The target is an ester cyclase from Actinomycetes.

Target sequence: MDTEANKRTVRRVFEEAFTQGDLDVVDACLAPEAVDRHPFADDEPDFRAHLKGNIRMLRAALPDLAASVEDLVAEGDRVAARVHLTGTHTGAPLFGIAPTGSRVAVEQFHIVQCDEGARGVRHWAYVGVDQLAAQVAVTAAI

Starting binder sequence: EDRVERLIEKLAEEFKKEYNKNIKVEVEKTPKGYNAVFEYKDDDDDDDDDDDDDKVILKRKYRDVSDPAAIYFFDMFLNYVKSQ

Folding the sequences together gives this model.
């Protein structure tokens, strides 16, 4: 319905919640009934809690975590985002690997379906977990 | 003897000891990757003898996910349970 409001909602999650650590934005931007759709796992029925947990985990491992929105397009009730997620592994272990100071940069693609209030209700993504893992493990490889 | 299975089971044992949470993990290597089931159950004194009465709070099931994906999804699961 309001494609500019829908784009703003999606941008806020990456720039404010991921990058700045403002997890209240997750509750402002996602509907309480929001689900994370997953093609090779069961849907995540509490997307707000799931996303906040993911952000906490990533920021604990990557204290300088940033999510930069590179492209943002909307049609109907859908927003598509191309995102660059960057950081330096200096915090908590990730993938069972202790921090080595490796820099990470992965490209992610997201689709969010929004409700009439421009809140996210469904989400699909390719987040580049294999690429992130390879970058974290760089100094472990000889 | 699979490295991913051992790592996830070690992390699960350490997590249960540190946070005293009722979790169950099953990880199996397949020709295409890993199958995994992660369960978080209601904390019940009877769970040592009989798991039938435990209430499942969260269950996540994955099919044929890669090595790093299995570990990543398990870490996300533990972070959810820790916040409960």
């Amino acid at each position: 319905m309001d494609t500019e409001a829908n784009k703003r909602t999606v941008r806020r999650v990456f720039e404010e919640a991921f990058t700045q650590g403002d997890l209240d934005v997750v509750d402002a931007c996602l509907a309480p009934e929001a689900v994370d759709r997953h093609p090779f796992a069961d849907d995540e029925p509490d997307f707000r809690a799931h996303l906040k947990g993911n952000i906490r985990m990533l920021r604990a491992a990557l204290p300088d975590l940033a999510a930069s929105v590179e492209d943002l397009v909307a049609e109907g009730d859908r927003v598509a985002a191309r995102v660059h997620l960057t950081g330096t592994h200096t915090g908590a272990p990730l993938f069972g690997i202790a921090p080595t100071g490796s820099r990470v940069a992965v490209e992610q693609f997201h689709i969010v379906q929004c409700d009439e209030g421009a809140r996210g209700v469904r989400h699909w993504a390719y987040v580049g977990v294999d690429q992130l893992a390879a970058q974290v493990a760089v100094t472990a490889a000889i | 003897e699979d490295r991913v299975e051992r790592l996830i089971e070690k992390l699960a044992e350490e997590f249960k000891k540190e946070y005293n949470k009722n979790i169950k993990v099953e990880v199996e290597k397949t020709p295409k990757g890993y199958n995994a089931v992660f369960e978080y159950k209601d904390d019940d004194d009877d769970d040592d003898d009989d798991d039938d009465d435990d209430k499942v709070i969260l269950k996540r099931k994955y099919r044929d996910v890669s090595d790093p994906a299995a570990i990543y999804f398990f870490d996300m699961f533990l972070n959810y349970v820790k916040s409960q």

All structures and effects on binding described here are computed, and none has been measured.

## Mutant 1: position 72

Y72->I is predicted to be severely damaging relative to the starting design, which serves as the first reference. Y72, on the binder's second helix, hydrogen-bonds to target N54 and packs against M57, L58, F95 and V129. With isoleucine, the model finds no reliable binding arrangement. This shorter, beta-branched residue lacks a hydroxyl and probably fills the hydrophobic site poorly.

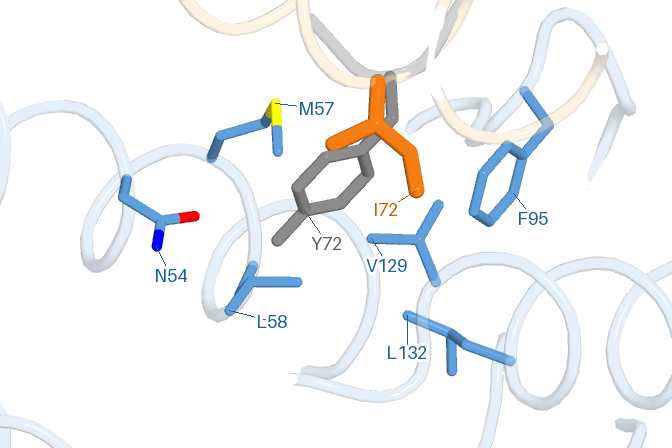
Y72->I overlaid on the reference pose near target N54, M57, L58, F95 and V129, with the old side chain gray, the new one orange and target residues blue. Only one of the repeated predictions is pictured each time, with dashes for its possible hydrogen bonds; the text follows the consensus of the predictions, so the two can differ.

## Mutant 2: position 72

With Y72->K, predicted affinity falls steeply. The binder can no longer be placed with confidence. Lysine is long enough to reach into the tyrosine's site, but would bring a positive charge among nonpolar target side chains, where shedding its water is likely to be costly.

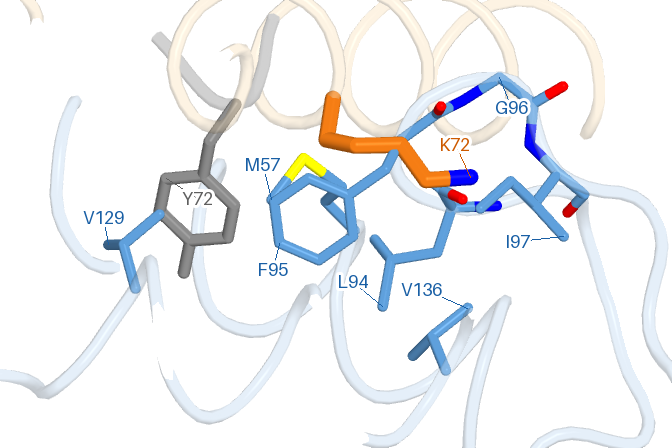
Y72->K overlaid on the reference pose near target M57, L94, F95 and V129.

## Mutant 3: positions 59, 72 and 75

K59->R + Y72->L + D75->Q is predicted to be tolerated, scoring about level with the reference, which is retained. Binder position 59, on the third strand, makes no lasting contact with either side chain. L72 still packs on target M57, F95 and V129, but gives up target L58 and the hydrogen bond to N54. Where D75 rested against target M57, Q75 packs on L94 and hydrogen-bonds to the backbone of P93 and F95. Gains at 75 may offset losses at 72, though this mutant cannot separate them.

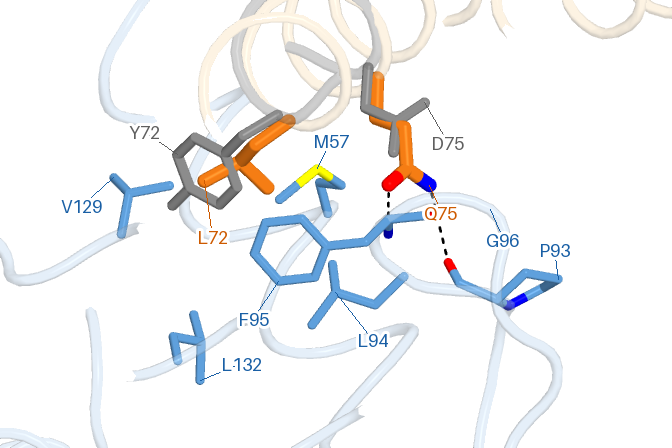
Y72->L and D75->Q with target M57, P93, L94, F95 and V129.

## Mutant 4: positions 65, 68 and 72

The modelled interface deteriorates sharply with V65->E + P68->V + Y72->L. In the reference, binder V65 only grazes target F40, while P68, in the second helix, packs on target F95, D130 and A133. No dependable pose remains. Leucine at 72 was accommodated in mutant 3, so the cause could be the new charge, the loss of proline, or the absence of Q75 to compensate.

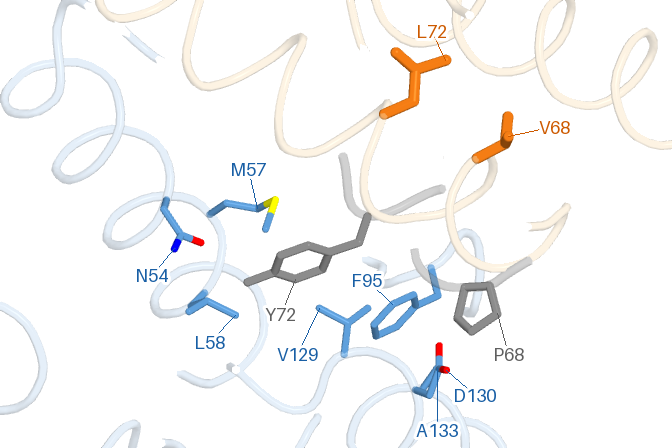
P68->V and Y72->L overlaid on the reference pose near target M57, F95, V129, D130 and A133.

## Mutant 5: position 68

P68->F is predicted to bind far worse. The compact proline fits against target F95, D130 and A133, whereas the phenylalanine mutant has no well-defined placement. Since the valine-containing mutant also fared poorly, hydrophobicity seems insufficient here, and proline's shape or its restraint of the backbone may matter.

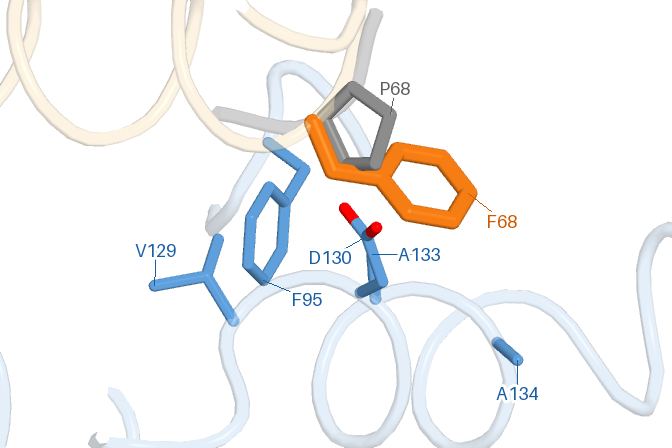
P68->F overlaid on the reference pose near target F95, D130 and A133.

## Mutant 6: position 66

S66->F makes the binder much less likely to bind, by the model. S66 lies in the loop before the second helix and hydrogen-bonds to target D130. Phenylalanine cannot supply that bond and would set a bulky ring beside a carboxylate, which may explain why the predicted pose becomes unreliable.

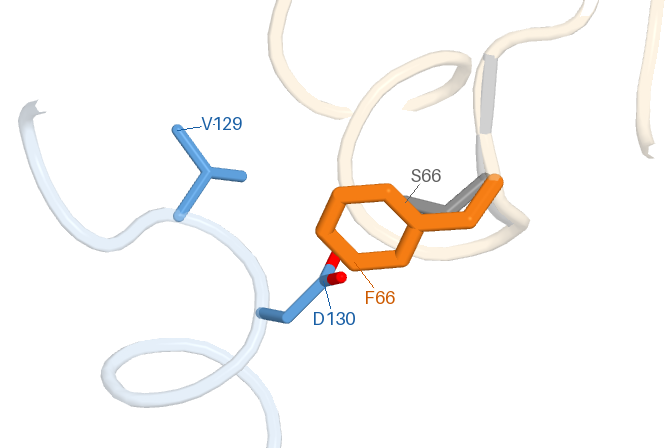
S66->F overlaid on the reference pose beside target V129 and D130.

## Mutant 7: position 72

Predicted affinity drops heavily with Y72->V. No convincing complex is obtained. Valine is beta-branched like isoleucine and smaller still, so it probably cannot span the space between target M57, F95 and V129 as tyrosine does, or as leucine does in mutant 3.

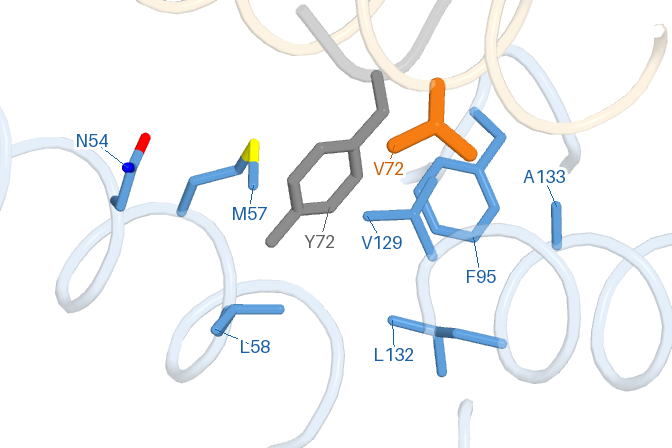
Y72->V with target N54, M57, L58, F95 and V129.

## Mutant 8: position 72

Y72->Q is predicted to be highly damaging. Glutamine could in principle hydrogen-bond to target N54, yet the binding mode is left uncertain. Taken together, the substitutions at 72 suggest that a polar group cannot stand in for well-shaped hydrophobic packing. Tyrosine offers both.

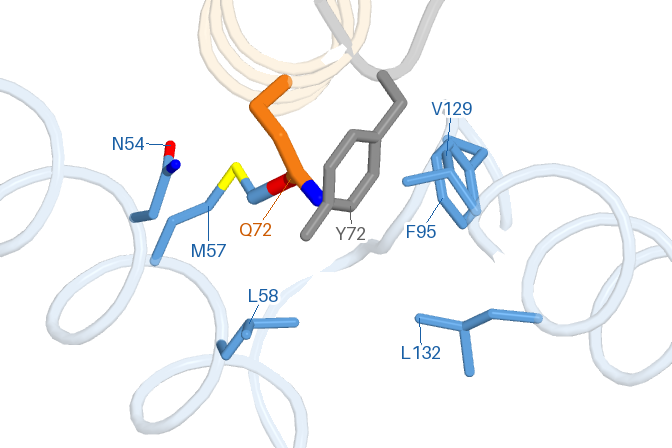
Y72->Q with target N54, M57, L58, F95 and V129.

## Mutant 9: positions 60, 61 and 75

R60->Y + K61->E + D75->F is predicted to bind much worse. In the reference, binder R60 on the third strand forms a salt bridge with target E44 and a hydrogen bond with H50. K61 lightly brushes target F40, A41 and D42, and D75 packs on M57. The mutant yields no trustworthy pose. Removing positive charge and adding a carboxylate beside an acidic target loop is a plausible cause, but the ring at 75 may also contribute.

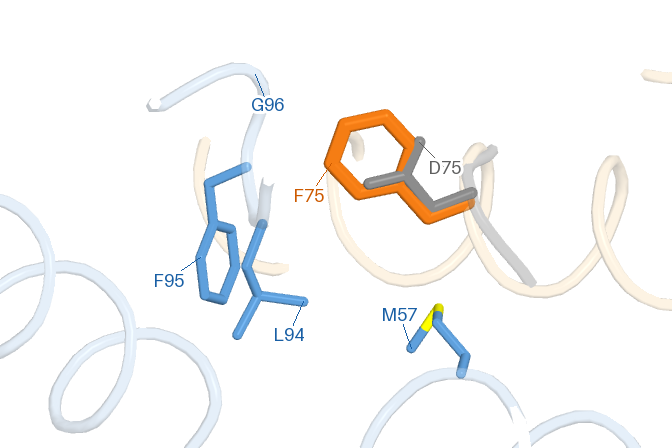
D75->F overlaid on the reference pose near target M57, L94, F95 and G96.

## Mutant 10: position 58

L58->Q in the binder is predicted to be advantageous, and this mutant becomes the reference. On the third strand, the leucine only skims target E44, and the glutamine makes similarly faint contact with P45 and D46. These contacts hardly explain the gain, although an amide may suit the acidic loop better than a hydrocarbon does.

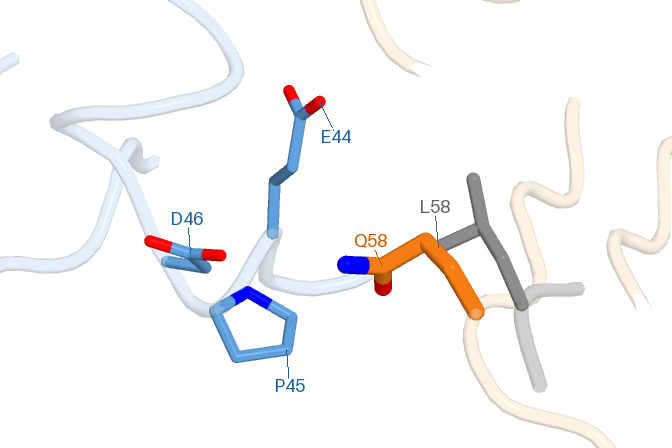
Binder L58->Q beside target E44, P45 and D46.

## Mutant 11: positions 7, 60 and 79

Predicted affinity falls with L7->Y + R60->K + N79->T, so the reference stands. On the binder's first helix, Y7 packs on target G96, which leucine had scarcely reached. K60 preserves the salt bridge to target E44 but loses arginine's packing against it. T79, on the second helix, meets target G53 and M57 as asparagine did. Binder F73 and D75 also lose their packing on target H38 and M57, respectively. No single substitution can be blamed.

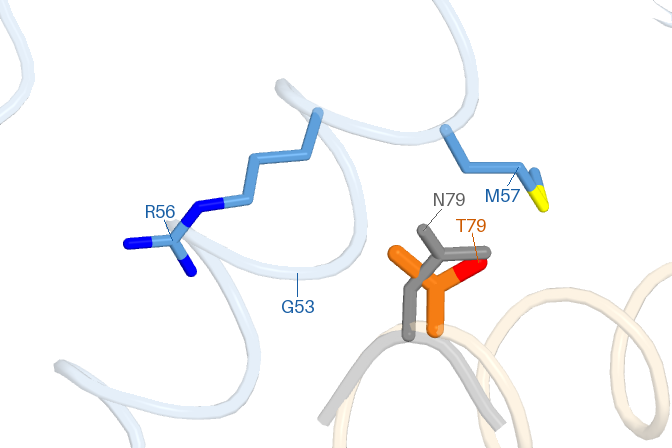
N79->T with target G53, R56 and M57.

## Mutant 12: positions 61, 76 and 79

The modelled interface improves with K61->R + M76->E + N79->S, and all three are carried forward. Binder R61 packs on target D42 and forms a backbone-to-backbone hydrogen bond with it, where lysine made only glancing contact. E76 keeps methionine's packing on target H50, N54 and M57 and adds a hydrogen bond to N54. S79 stays against target G53 and M57 and gains a hydrogen bond to the G53 backbone. Elsewhere, binder D75 bonds to the backbone of target F95, while R60 stops packing on E44. The added polar contacts probably help, but their individual shares are unresolved.

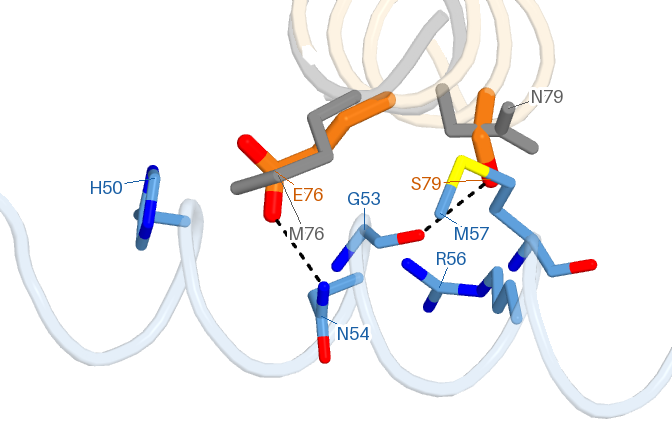
M76->E and N79->S with target H50, G53, N54 and M57.

## Mutant 13: position 73

F73->N is far less likely to bind, by the model. F73, on the binder's second helix, packs against target H38 in the starting design, and with asparagine no pose is secure. The small amide presumably cannot replace the ring's broad surface, either against the histidine or within the binder's own fold.

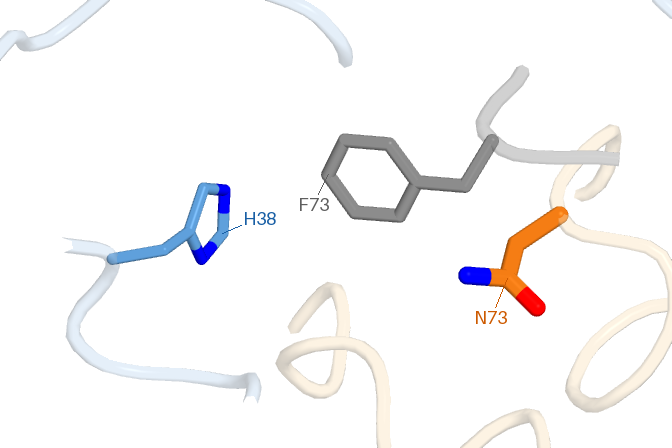
F73->N overlaid on the reference pose beside target H38.

## Mutant 14: position 79

S79->V is predicted to bind worse than the reference. Valine maintains packing on target G53 and M57 and extends it to R56, but cannot make serine's hydrogen bond to the G53 backbone. The extra nonpolar contact apparently does not repay that loss.

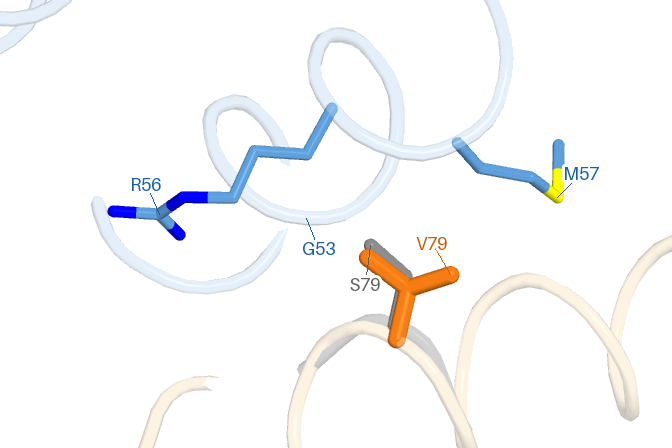
S79->V with target G53, R56 and M57.

## Mutant 15: position 79

With S79->T, the modelled interface deteriorates. Threonine packs on target R56 and M57, yet loses both the packing and the hydrogen bond at G53 despite having a hydroxyl. As with valine, beta-branching may hinder a close fit against the target helix. The reference keeps serine.

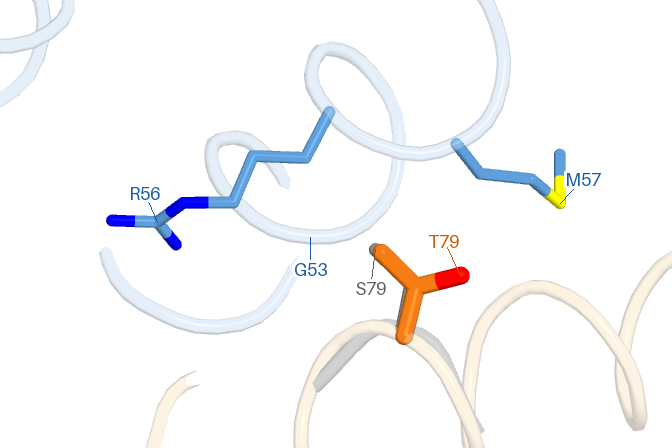
S79->T with target G53, R56 and M57.

## Mutant 16: position 63

R63->L lowers predicted affinity drastically. In the starting design, this third-strand binder residue makes a backbone-to-backbone hydrogen bond with target F40. Leucine has the same backbone groups, so that contact does not explain why the mutant lacks a credible pose. Loss of positive charge near the acidic target loop is one possibility.

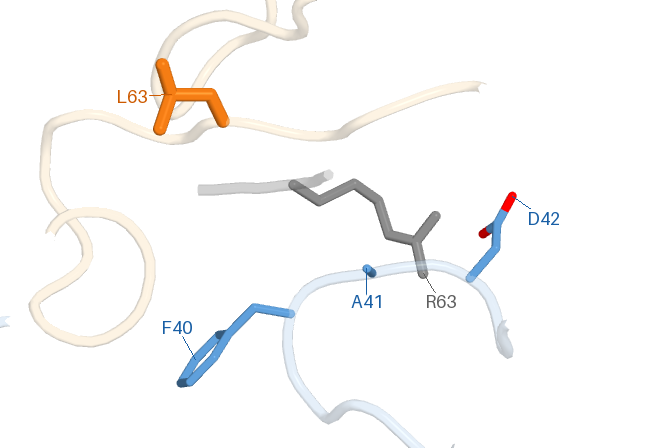
R63->L overlaid on the reference pose near target F40, A41 and D42.

## Mutant 17: position 75

D75->Q is predicted to bind better and is adopted into the reference. Aspartate packs on target M57 and hydrogen-bonds to the F95 backbone. Glutamine retains these contacts, adds packing on L94 and bonds to the P93 backbone as well, while binder R60 resumes packing on target E44. A longer, neutral side chain that can both donate and accept hydrogen bonds seems well suited to this loop. The result supports the idea that Q75 compensated for L72 in mutant 3.

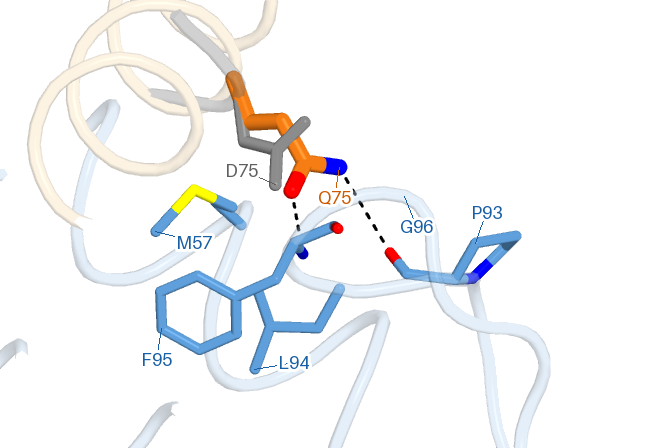
D75->Q with target M57, P93, L94 and F95.

## Mutant 18: positions 11, 71 and 80

Predicted affinity rises with L11->E + I71->L + Y80->T, and the three substitutions are kept. E11, on the binder's first helix, just reaches target G96, where leucine had no stable contact. L71 packs on target F95 as isoleucine did, and T80 adds target H50 to tyrosine's contact with A49.

The third strand also changes its contacts. Binder Q58 hydrogen-bonds to target D46 and packs on H50, and R60 bonds to the P45 backbone. In exchange, binder L7 loses its packing on target G96, Y62 its packing on A41, and R61 its backbone bond to D42. The smaller residue at 80 may let the binder settle differently, but its effect is not isolated.

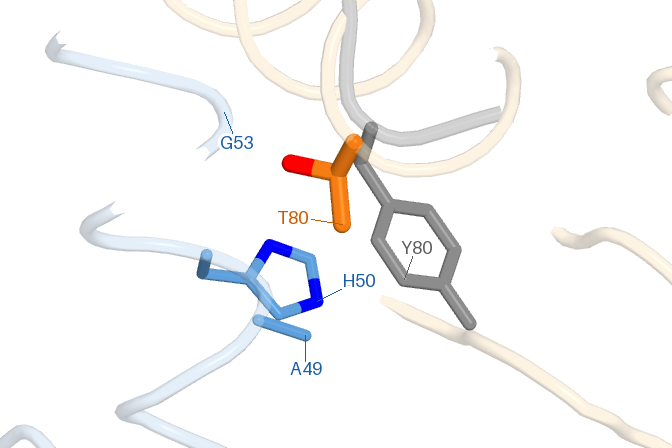
Y80->T with target A49, H50 and G53.

## The final design and the target's preferences

Mutant 18 is the best design overall. It carries L11->E + L58->Q + K61->R + I71->L + D75->Q + M76->E + N79->S + Y80->T, has a confidently modelled interface, and is predicted to bind far better than the starting design.

Final binder sequence: EDRVERLIEKEAEEFKKEYNKNIKVEVEKTPKGYNAVFEYKDDDDDDDDDDDDDKVIQKRRYRDVSDPAALYFFQEFLSTVKSQ

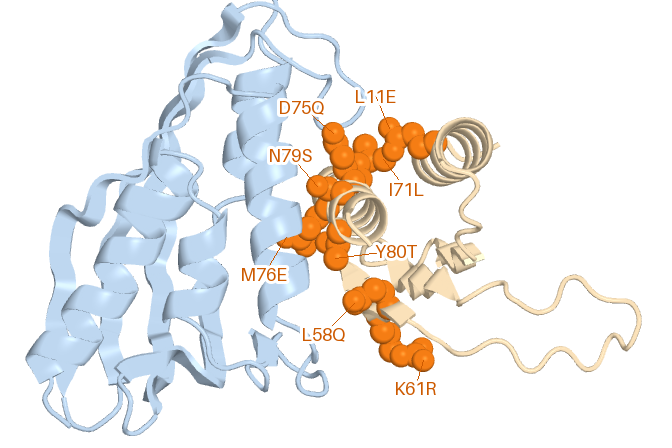
The whole final complex, with the target pale blue, the binder pale orange and side chains that differ from the start as orange spheres.

The predictions favor a hydrophobic anchor on the binder's second helix. Y72 covers target M57, L58, F95 and V129 and bonds to N54, while P68 and L71 add packing on F95. Leucine at 72 is tolerated only in a mutant that also carries Q75.

Around this anchor, the model prefers polar side chains of the right length: S66 for target D130, Q75 for the backbone of P93 and F95, and a small, unbranched S79 for G53. Binder E76 bonds to target N54 and T80 packs on A49 and H50, though each was introduced only in combination. Binder F77 also packs on target H50, and S83 bonds to R56, but neither was varied. On the third strand, polar Q58 and positively charged R60 engage the target's acidic E44–D46 loop and H50.

The predictions disfavor beta-branched, charged or amide side chains at binder position 72, bulky rings at 66 and 68, and beta-branching at 79. They also argue against stripping positive charge from the third strand and against replacing F73 or R63, even though neither of these residues is among the final design's main contacts.